# Changing an antibody Fv against a bacterial CMP/dCMP-type deaminase domain-containing protein

Target, possibly one domain of the protein: MDEIQQYTALISEIIKKQSVILGPEIAILKARSVNGLMVDNDGKVTGVGNNPKETLQSLVDQYVELSGQIVKNALGSIFAKYPNITINK

Starting Fv, numbered sequentially along its heavy (H:) and light (L:) chains: VH: EVQLVESGGGLVQPGGSLRLSCAASGFTFIIYEMNWVRQAPGKGLEWVGQIFSSLWSYTTHYAESVKGRFTISRDDSKNSLYLQMNSLKTEDTAVYYCARLGGILLDEFGYWGQGTTVTVSS VL: DIVMTQTPLSLSVTPGQPASISCKSSQSLLFRGRITFLNWVLQKPGQSPQRLIYEVSKRDSGVPDRFSGSGSGTDFTLKISRVEAEDVGVYYCMQALNLYTFGQGTKLEIK

The predicted pose of the binder on its target:
């Protein structure tokens, strides 16, 4: 399995879930603020940059900053699908 | 198959301490937040507290009724959840459930154990 | 702190007849104009609780379509269109917006 493909899939699932919770406009706006992350107007991930682990960490930090516990509760099952991928706290 | 099995309940005097355990199996325990919920005899459900996974640095939250007296912890190497209960009161008498309450939008299934009974009386 | 209030606390229903349970929250459960964090939980006699409905009206897998949830903001309703013997138990509304809080429960019995 390509590591870039795993990070892209994980990041895509995160953005999709946050679009449901926060609304697509806010979710895409925050995703686009992350260096290296490329997201189109439909929320599709078109690039994760040269350091996808840092891209993922920054994205998660952006969403947690907005809604704390609600976002944290929503992310658990997504990360369950990608057991080899971790983030720092 | 998912299982949550509570243990450690019993009879204790007011002011005493008791430690409950919950053994988890059938899912990747280490990535889920876990909860304790209790039910006093003939009464309704009361949320006691939660502990997040290592993803969120094991952050805990507690109901006001138990804050400062109860401590939730986990041992991911043993797939186990714990509730340390100190300064117990008769009002703490209840069946205590270990629960994965389910994601609000993700991980739609909640799982509950069968419960363990704590009785606080003189 | 979000307080959840259920009415009635007890309900006795003839089989085949409808039942309705009201739940009111002390604060709106609507998050950012999009999602309302209101669940319904059933505890059948001698069993652990289990969720029936999430997000006001979405049924969990395996829940019969005679169960329906509705409401918005602070006022919510669970309806059973035709009560069956297997529906007996205690029904709780639960908020999940800020931590978790259960209503007092509504005991449903068959008469």
């Amino acid at each position: 399995m390509d590591e870039i493909q795993q990070y892209t899939a994980l990041i895509s699932e995160i953005i999709k879930k946050q679009s449901v919770i926060l609304g697509p406009e806010i979710a895409i706006l925050k995703a686009r603020s992350v260096n290296g992350l490329m997201v189109d107007n439909d929320g599709k991930v078109t690039g994760v940059g040269n350091n996808p682990k840092e891209t993922l960490q920054s994205l998660v930090d952006q969403y947690v900053e907005l809604s704390g516990q609600i976002v944290k509760n929503a992310l658990g099952s997504i990360f369950a699908k990608y057991p080899n991928i971790t983030i720092n706290k | 198959e998912v299982q949550l099995v509570e243990s450690g309940g019993g009879l204790v005097q007011p002011g005493g301490s008791l430690r409950l355990s919950c053994a988890a199996s059938g899912f990747t325990f280490i990535i889920y937040e876990m909860n304790w919920v209790r039910q006093a005899p003939g009464k309704g459900l009361e949320w006691v507290g939660q502990i997040f996974s290592s993803l969120w640095s094991y952050t805990t939250h507690y109901a006001e009724s138990v804050k400062g007296r109860f401590t939730i912890s986990r041992d991911d190497s043993k797939n186990s959840l714990y509730l340390q209960m100190n300064s117990l009161k008769t009002e703490d008498t209840a069946v205590y459930y270990c629960a994965r309450l389910g994601g609000i939008l993700l991980d739609e299934f909640g799982y509950w154990g069968q419960g363990t009974t704590v009785t606080v009386s003189s | 702190d979000i307080v959840m209030t259920q009415t009635p606390l007890s309900l006795s229903v003839t089989p085949g007849q409808p039942a309705s349970i009201s739940c009111k929250s002390s604060q709106s459960l609507l998050f950012r104009g999009r999602i309302t964090f209101l669940n319904w939980v059933l505890q059948k006699p001698g069993q652990s609780p289990q969720r029936l409905i999430y997000e006001v009206s979405k049924r969990d897998s395996g829940v019969p379509d005679r169960f329906s949830g509705s409401g918005s903001g602070t006022d919510f309703t669970l309806k059973i269109s035709r009560v069956e013997a297997e529906d007996v138990g205690v029904y709780y509304c639960m908020q999940a917006l800020n931590l978790y809080t259960f209503g007092q429960g509504t005991k449903l019995e068959i008469k």

All structures and binding outcomes here came from prediction, not measurement.

## Round 1: H:Trp56→Ala + H:Leu106→Lys

Due to these changes, the predicted interaction was undermined. H:Trp56, in CDR-H2, had rested against target Val60, Val64, Lys72, Leu75 and Lys89, while H:Leu106, in CDR-H3, had no stable partner. The variant could not be placed reliably. Removing a large ring from a mostly hydrophobic patch was the likelier cause, though the changes were not separated. The starting design remained the current lead.

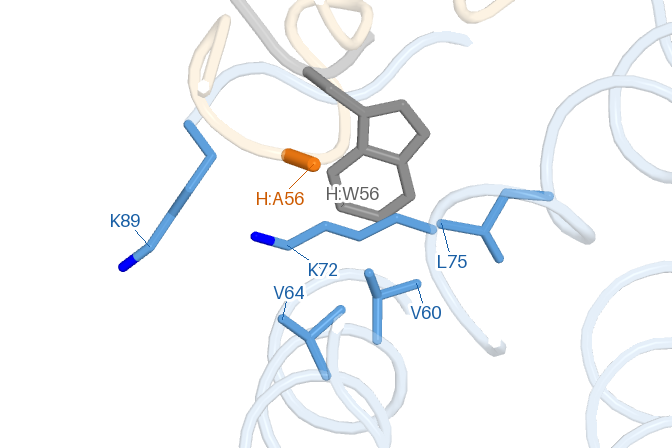
H:Trp56→Ala, old side chain gray and new orange, with target Val60, Val64, Lys72, Leu75 and Lys89 in blue. These views use one predicted model apiece and draw its polar contacts as dashes; a bond that most other predictions lack is treated as absent in the text.

## Round 2: H:Leu55→Gly + H:Trp56→Leu

This pair probably left the Fv binding less tightly, as modelled, and was dropped. H:Leu55 had covered target Phe79 and Ile87. Shrinking two neighboring hydrophobic side chains presumably gave up too much buried surface, and no convincing binding mode emerged.

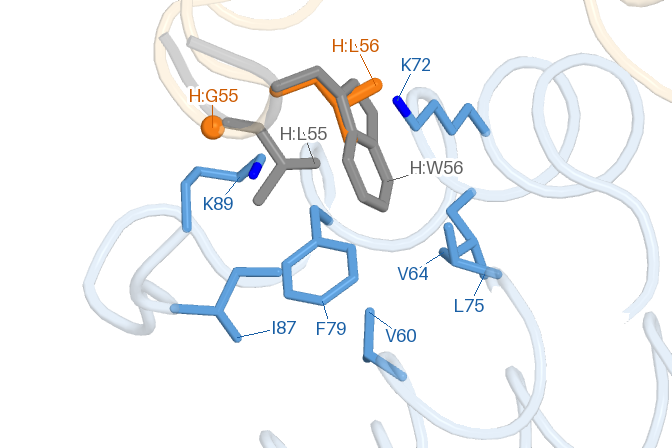
H:Leu55→Gly + H:Trp56→Leu, laid onto the earlier pose, near target Val60, Val64, Leu75, Phe79 and Ile87.

## Round 3: H:Trp56→Phe

The predicted effect on binding was essentially null, so the current lead stood. Phenylalanine kept all of tryptophan's partners except target Lys89, and H:Tyr32 picked up target Gly76. A single aromatic ring apparently sufficed for this patch.

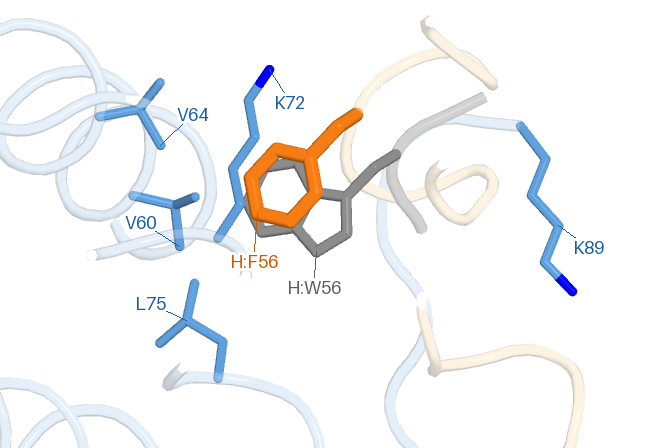
H:Trp56→Phe with target Val60, Val64, Lys72, Leu75 and Lys89.

## Round 4: H:Ser57→Gly + L:Arg32→Asn

With these changes, the modelled interaction was largely undisturbed, and neither was kept. Glycine lost serine's contact with target Lys89. In CDR-L1, asparagine still lay against target Leu22 and hydrogen-bonded to its backbone, whereas arginine had bonded to the backbone of target Leu66. New CDR-H3 contacts with target Val20 and Ile70 may have offset the losses.

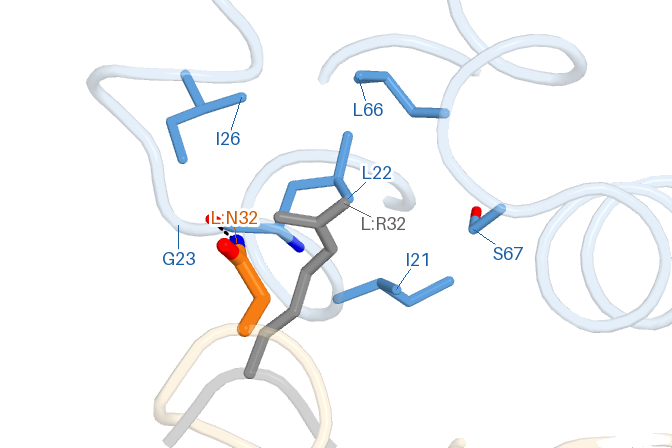
L:Arg32→Asn with target Ile21, Leu22, Leu66 and Ser67.

## Round 5: H:Leu106→Arg

This change probably left predicted binding just as tight, and was not adopted. Neither side chain consistently reached the target, although neighboring H:Asp107 gained a salt bridge to target Lys17. Tolerance of a positive charge here suggested that the alanine had been the problem in round 1.

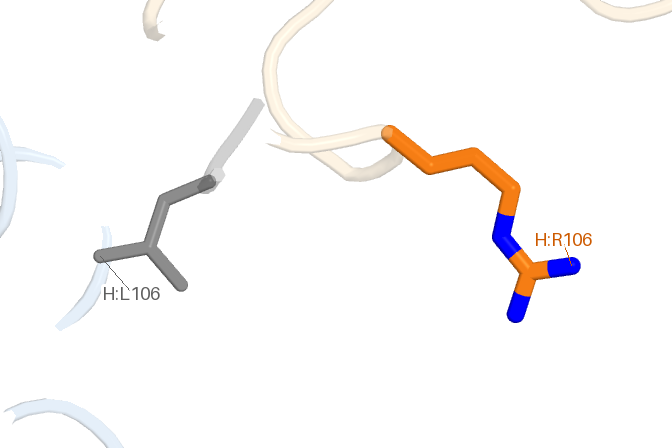
H:Leu106→Arg, with the old binder laid onto the new pose and no target residue close enough to draw.

## Round 6: L:Arg32→Pro

The computed effect was about neutral, leaving the current lead in place. Proline, which cannot donate a hydrogen bond, lost the one to target Leu66 and only grazed target Ile21 and Leu22. L:Arg34 also lost its bonds to the target backbone. Heavy-chain gains perhaps compensated, including a bond from H:Trp56 to the backbone of target Lys72.

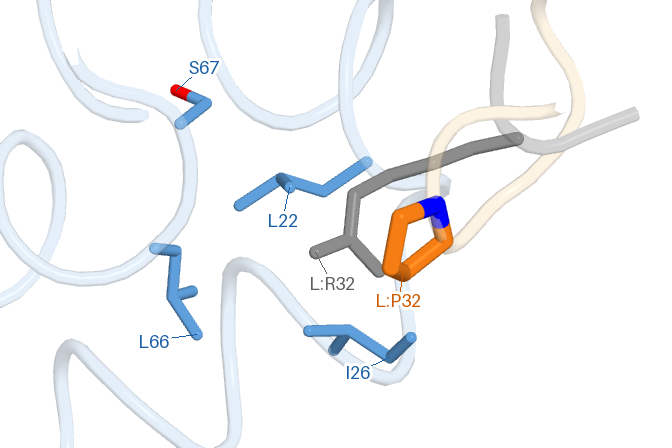
L:Arg32→Pro with target Leu22, Ile26, Leu66 and Ser67.

## Round 7: H:Trp56→Asp + L:Phe31→Asn

Due to this pair, the predicted interaction was severely undermined, and both changes were discarded. L:Phe31 had nestled among target Ile21, Leu22, Ser67 and Ile70. Two largely nonpolar patches thus lost aromatic partners for small polar groups that are costly to bury, plausibly explaining why no dependable complex emerged.

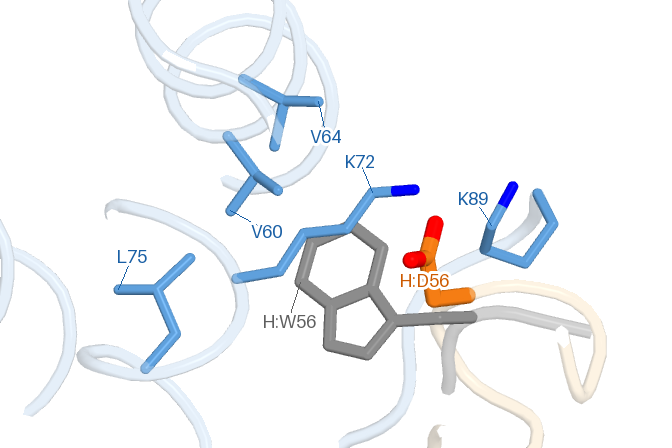
H:Trp56→Asp, laid onto the earlier pose, near target Val60, Val64, Lys72 and Leu75.

## Round 8: H:Ile31→Val

By prediction, this change probably left the Fv binding more tightly. Isoleucine, in CDR-H1, had touched only target Ala80; valine reached Gly76 too. Those small residues leave the helix backbone exposed, and a shorter side chain may have let the loop settle closer. This became the current lead.

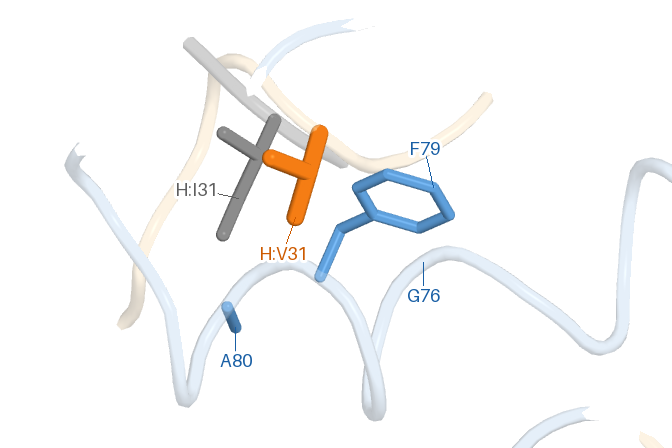
H:Ile31→Val with target Gly76, Phe79 and Ala80.

## Round 9: H:Ser54→Thr + H:Trp56→Phe

The predicted effect was favorable, and both changes were carried forward. Serine had lacked a steady partner, while threonine, with its extra methyl, met target Ile87. Phenylalanine retained the ring's packing but lost a hydrogen bond to the target Lys72 backbone. H:Val31 added target Phe79 and Ile87. Phenylalanine alone had been neutral, but on an earlier lead, so the credit could not be assigned cleanly.

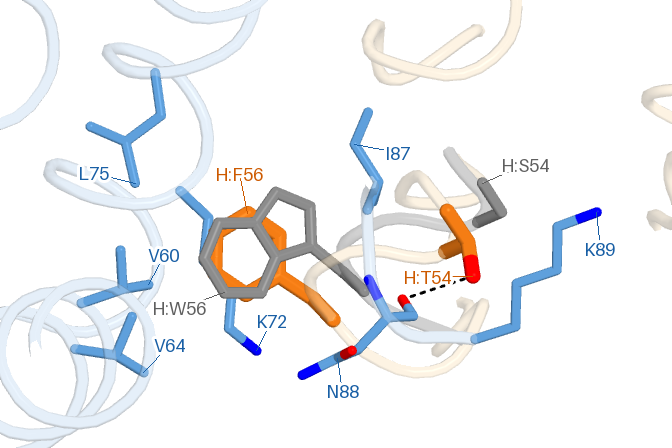
H:Ser54→Thr + H:Trp56→Phe with target Val60, Val64, Lys72, Leu75 and Ile87.

## Round 10: H:Val31→Ile + H:Glu108→Pro

With these changes, the modelled interaction was greatly weakened, so the current lead stayed. Isoleucine lost target Gly76 and Ile87. In CDR-H3, glutamate had hydrogen-bonded to both the side chain and backbone of target Ser77, whereas proline made no lasting contact. Undoing round 8, losing those bonds and constraining the loop could all have contributed.

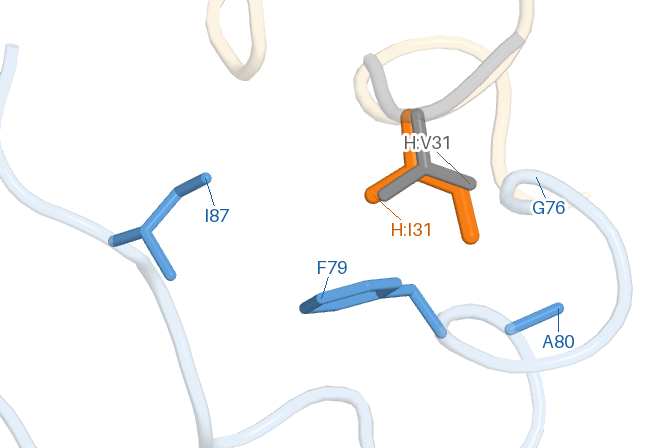
H:Val31→Ile with target Gly76, Phe79, Ala80 and Ile87.

## Round 11: H:Tyr32→Arg + L:Arg32→Asn

This pair probably left computed binding about as tight, and was set aside. Arginine kept tyrosine's contacts with target Gly76 and Ser77, while H:Thr28 took over target Ala80. The light-chain asparagine merely brushed target Ile21 and Leu22, again suggesting that little depended on that position.

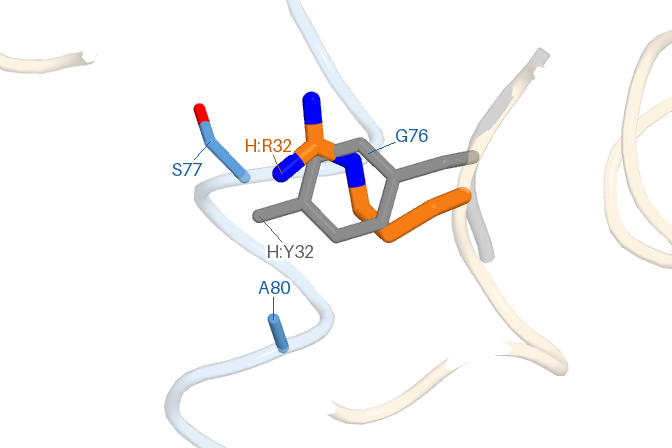
H:Tyr32→Arg with target Gly76, Ser77 and Ala80.

## Round 12: L:Phe31→Trp

The predicted effect was unfavorable, and phenylalanine stayed. Tryptophan added target Leu22 and Ser67 to the existing Ile21 and Ile70 contacts. However, L:Ile35 lost target Val20, and H:Val31 and H:Thr54 lost target Ile87. The bulkier ring may have gained local contact at the expense of overall fit.

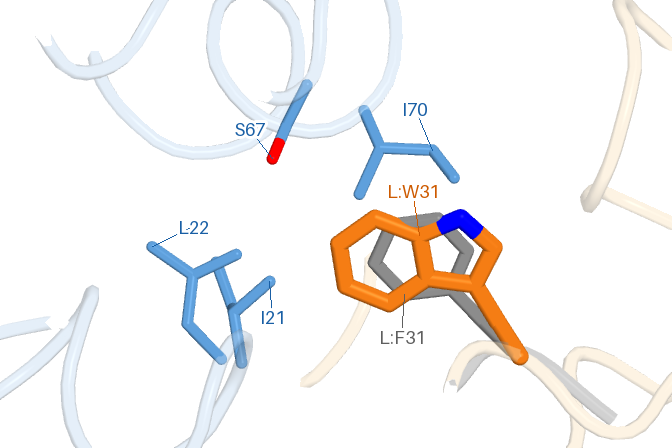
L:Phe31→Trp with target Ile21, Leu22, Ser67 and Ile70.

## Round 13: H:Ile30→Thr + H:Glu33→Lys

After these CDR-H1 changes, the computed interaction was essentially undisturbed, and neither was retained. Position H:30 had no steady partner either way. Glutamate had leaned on target Asn73, and lysine hydrogen-bonded to it. A neutral amide can partner either charge, which may explain the tolerance.

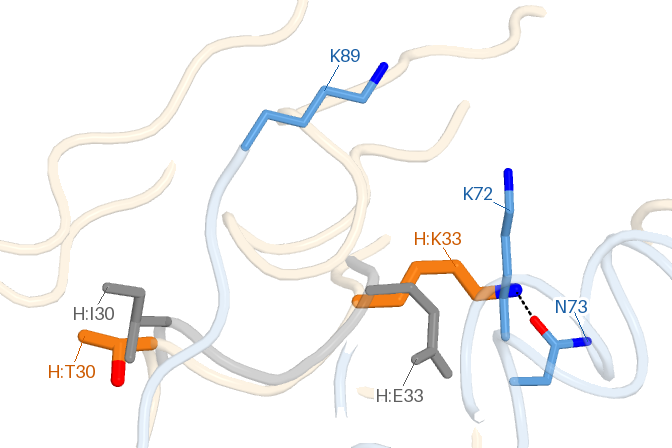
H:Ile30→Thr + H:Glu33→Lys with target Lys72, Asn73 and Lys89.

## Round 14: H:Gly110→Glu

The Fv was expected to bind about as tightly with this CDR-H3 change, which was not kept. Neither residue engaged the target, so the added charge presumably sat outside the interface.

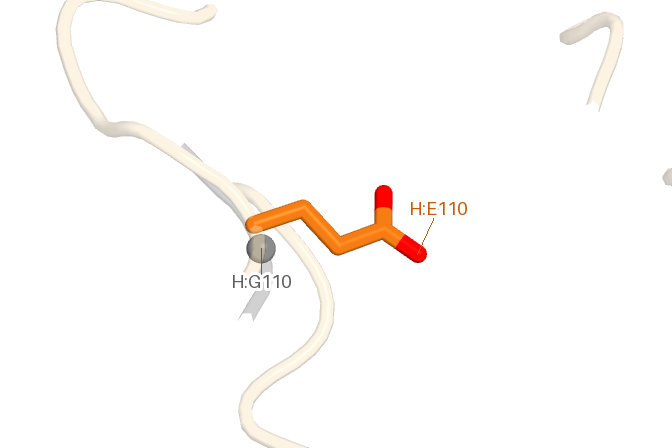
H:Gly110→Glu, with no target residue near enough to draw.

## Round 15: H:Leu55→Ile

The modelled effect was roughly null, and the current lead held. Isoleucine covered target Phe79 and Ile87 as its equally hydrophobic isomer had. H:Val31 and H:Thr54 lost target Ile87, as in rounds 11 and 13, suggesting that those contacts were dispensable and could not alone explain round 12.

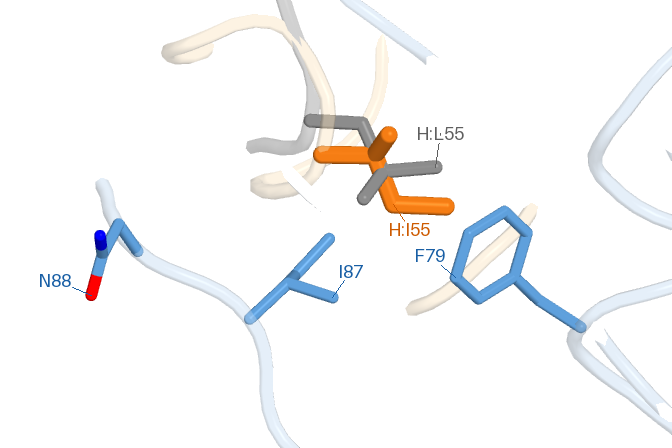
H:Leu55→Ile with target Phe79, Ile87 and Asn88.

## Round 17 precursor

## Round 16: H:Phe56→Leu + L:Arg32→Phe

Due to these changes, the predicted interaction was badly undermined, and they were dropped. The variant found no trustworthy placement. As in round 2, leucine may have been unable to replace a flat ring against target Val60, Val64, Lys72 and Leu75, although the new phenylalanine near target Leu22 could have shared the blame.

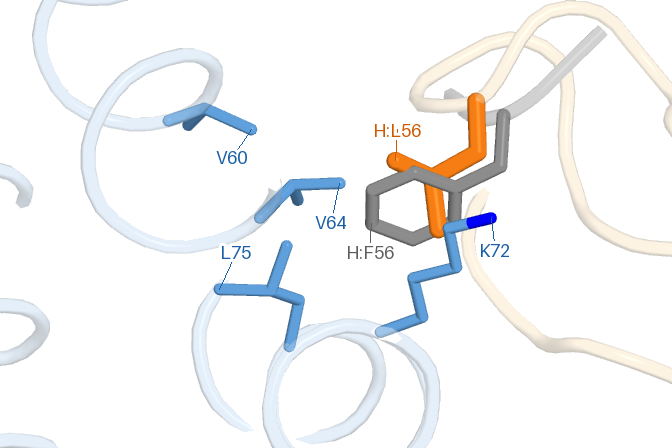
H:Phe56→Leu with target Val60, Val64, Lys72 and Leu75.

## Round 17: H:Leu55→Ile + L:Ala96→Leu

This pair probably left predicted binding tighter, and the variant became the current lead. Isoleucine again kept target Phe79 and Ile87. Its neutrality in round 15 pointed to the CDR-L3 leucine, alone or in combination. Yet neither residue at L:96 steadily touched the target, so direct contacts did not explain the gain. An indirect effect was possible: H:Glu108 gained a salt bridge to target Lys17, and L:Phe31 reached target Leu22.

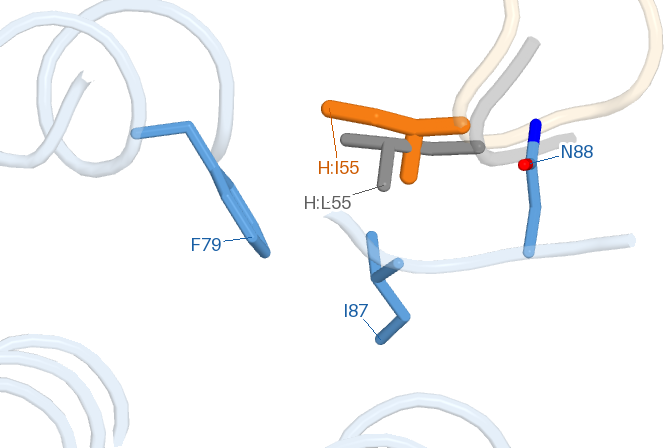
H:Leu55→Ile beside target Phe79, Ile87 and Asn88.

## The resulting design

The best design combined H:Ile31→Val + H:Ser54→Thr + H:Leu55→Ile + H:Trp56→Phe + L:Ala96→Leu. It was predicted to be far better than the start, with moderate confidence in its interface.

Final sequence: VH: EVQLVESGGGLVQPGGSLRLSCAASGFTFIVYEMNWVRQAPGKGLEWVGQIFSTIFSYTTHYAESVKGRFTISRDDSKNSLYLQMNSLKTEDTAVYYCARLGGILLDEFGYWGQGTTVTVSS VL: DIVMTQTPLSLSVTPGQPASISCKSSQSLLFRGRITFLNWVLQKPGQSPQRLIYEVSKRDSGVPDRFSGSGSGTDFTLKISRVEAEDVGVYYCMQLLNLYTFGQGTKLEIK

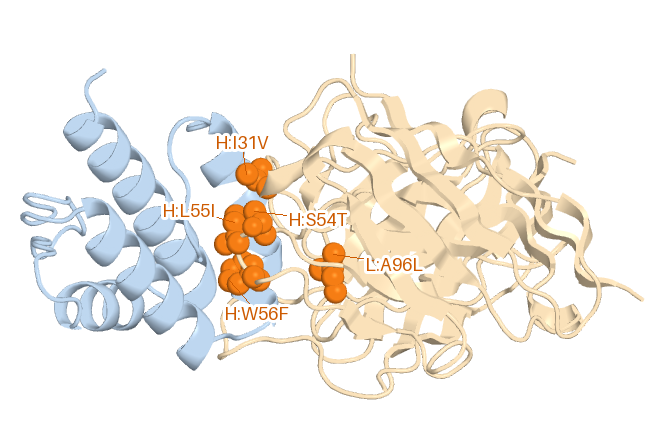
The final complex, target pale blue and binder pale orange, with changed side chains as orange spheres.

## What this target wants from a binder

The predictions favored aromatic rings on two hydrophobic patches: phenylalanine or tryptophan at H:56, against target Val60, Val64, Lys72 and Leu75, and phenylalanine at L:31, against target Ile21, Leu22 and Ile70. They also favored compact valine at H:31, facing target Gly76 and Ala80, and leucine or isoleucine at H:55, over target Phe79 and Ile87.

With less direct evidence, they supported H:Thr54, which ended up hydrogen-bonded to target Asn88, H:Glu108 opposite target Lys17, and L:Leu96. Positions L:32, H:106 and H:110 appeared tolerant.

The choices to avoid were tryptophan at L:31 and, judging only from paired changes, a nonaromatic residue at H:56, glycine at H:55, asparagine at L:31 and proline at H:108.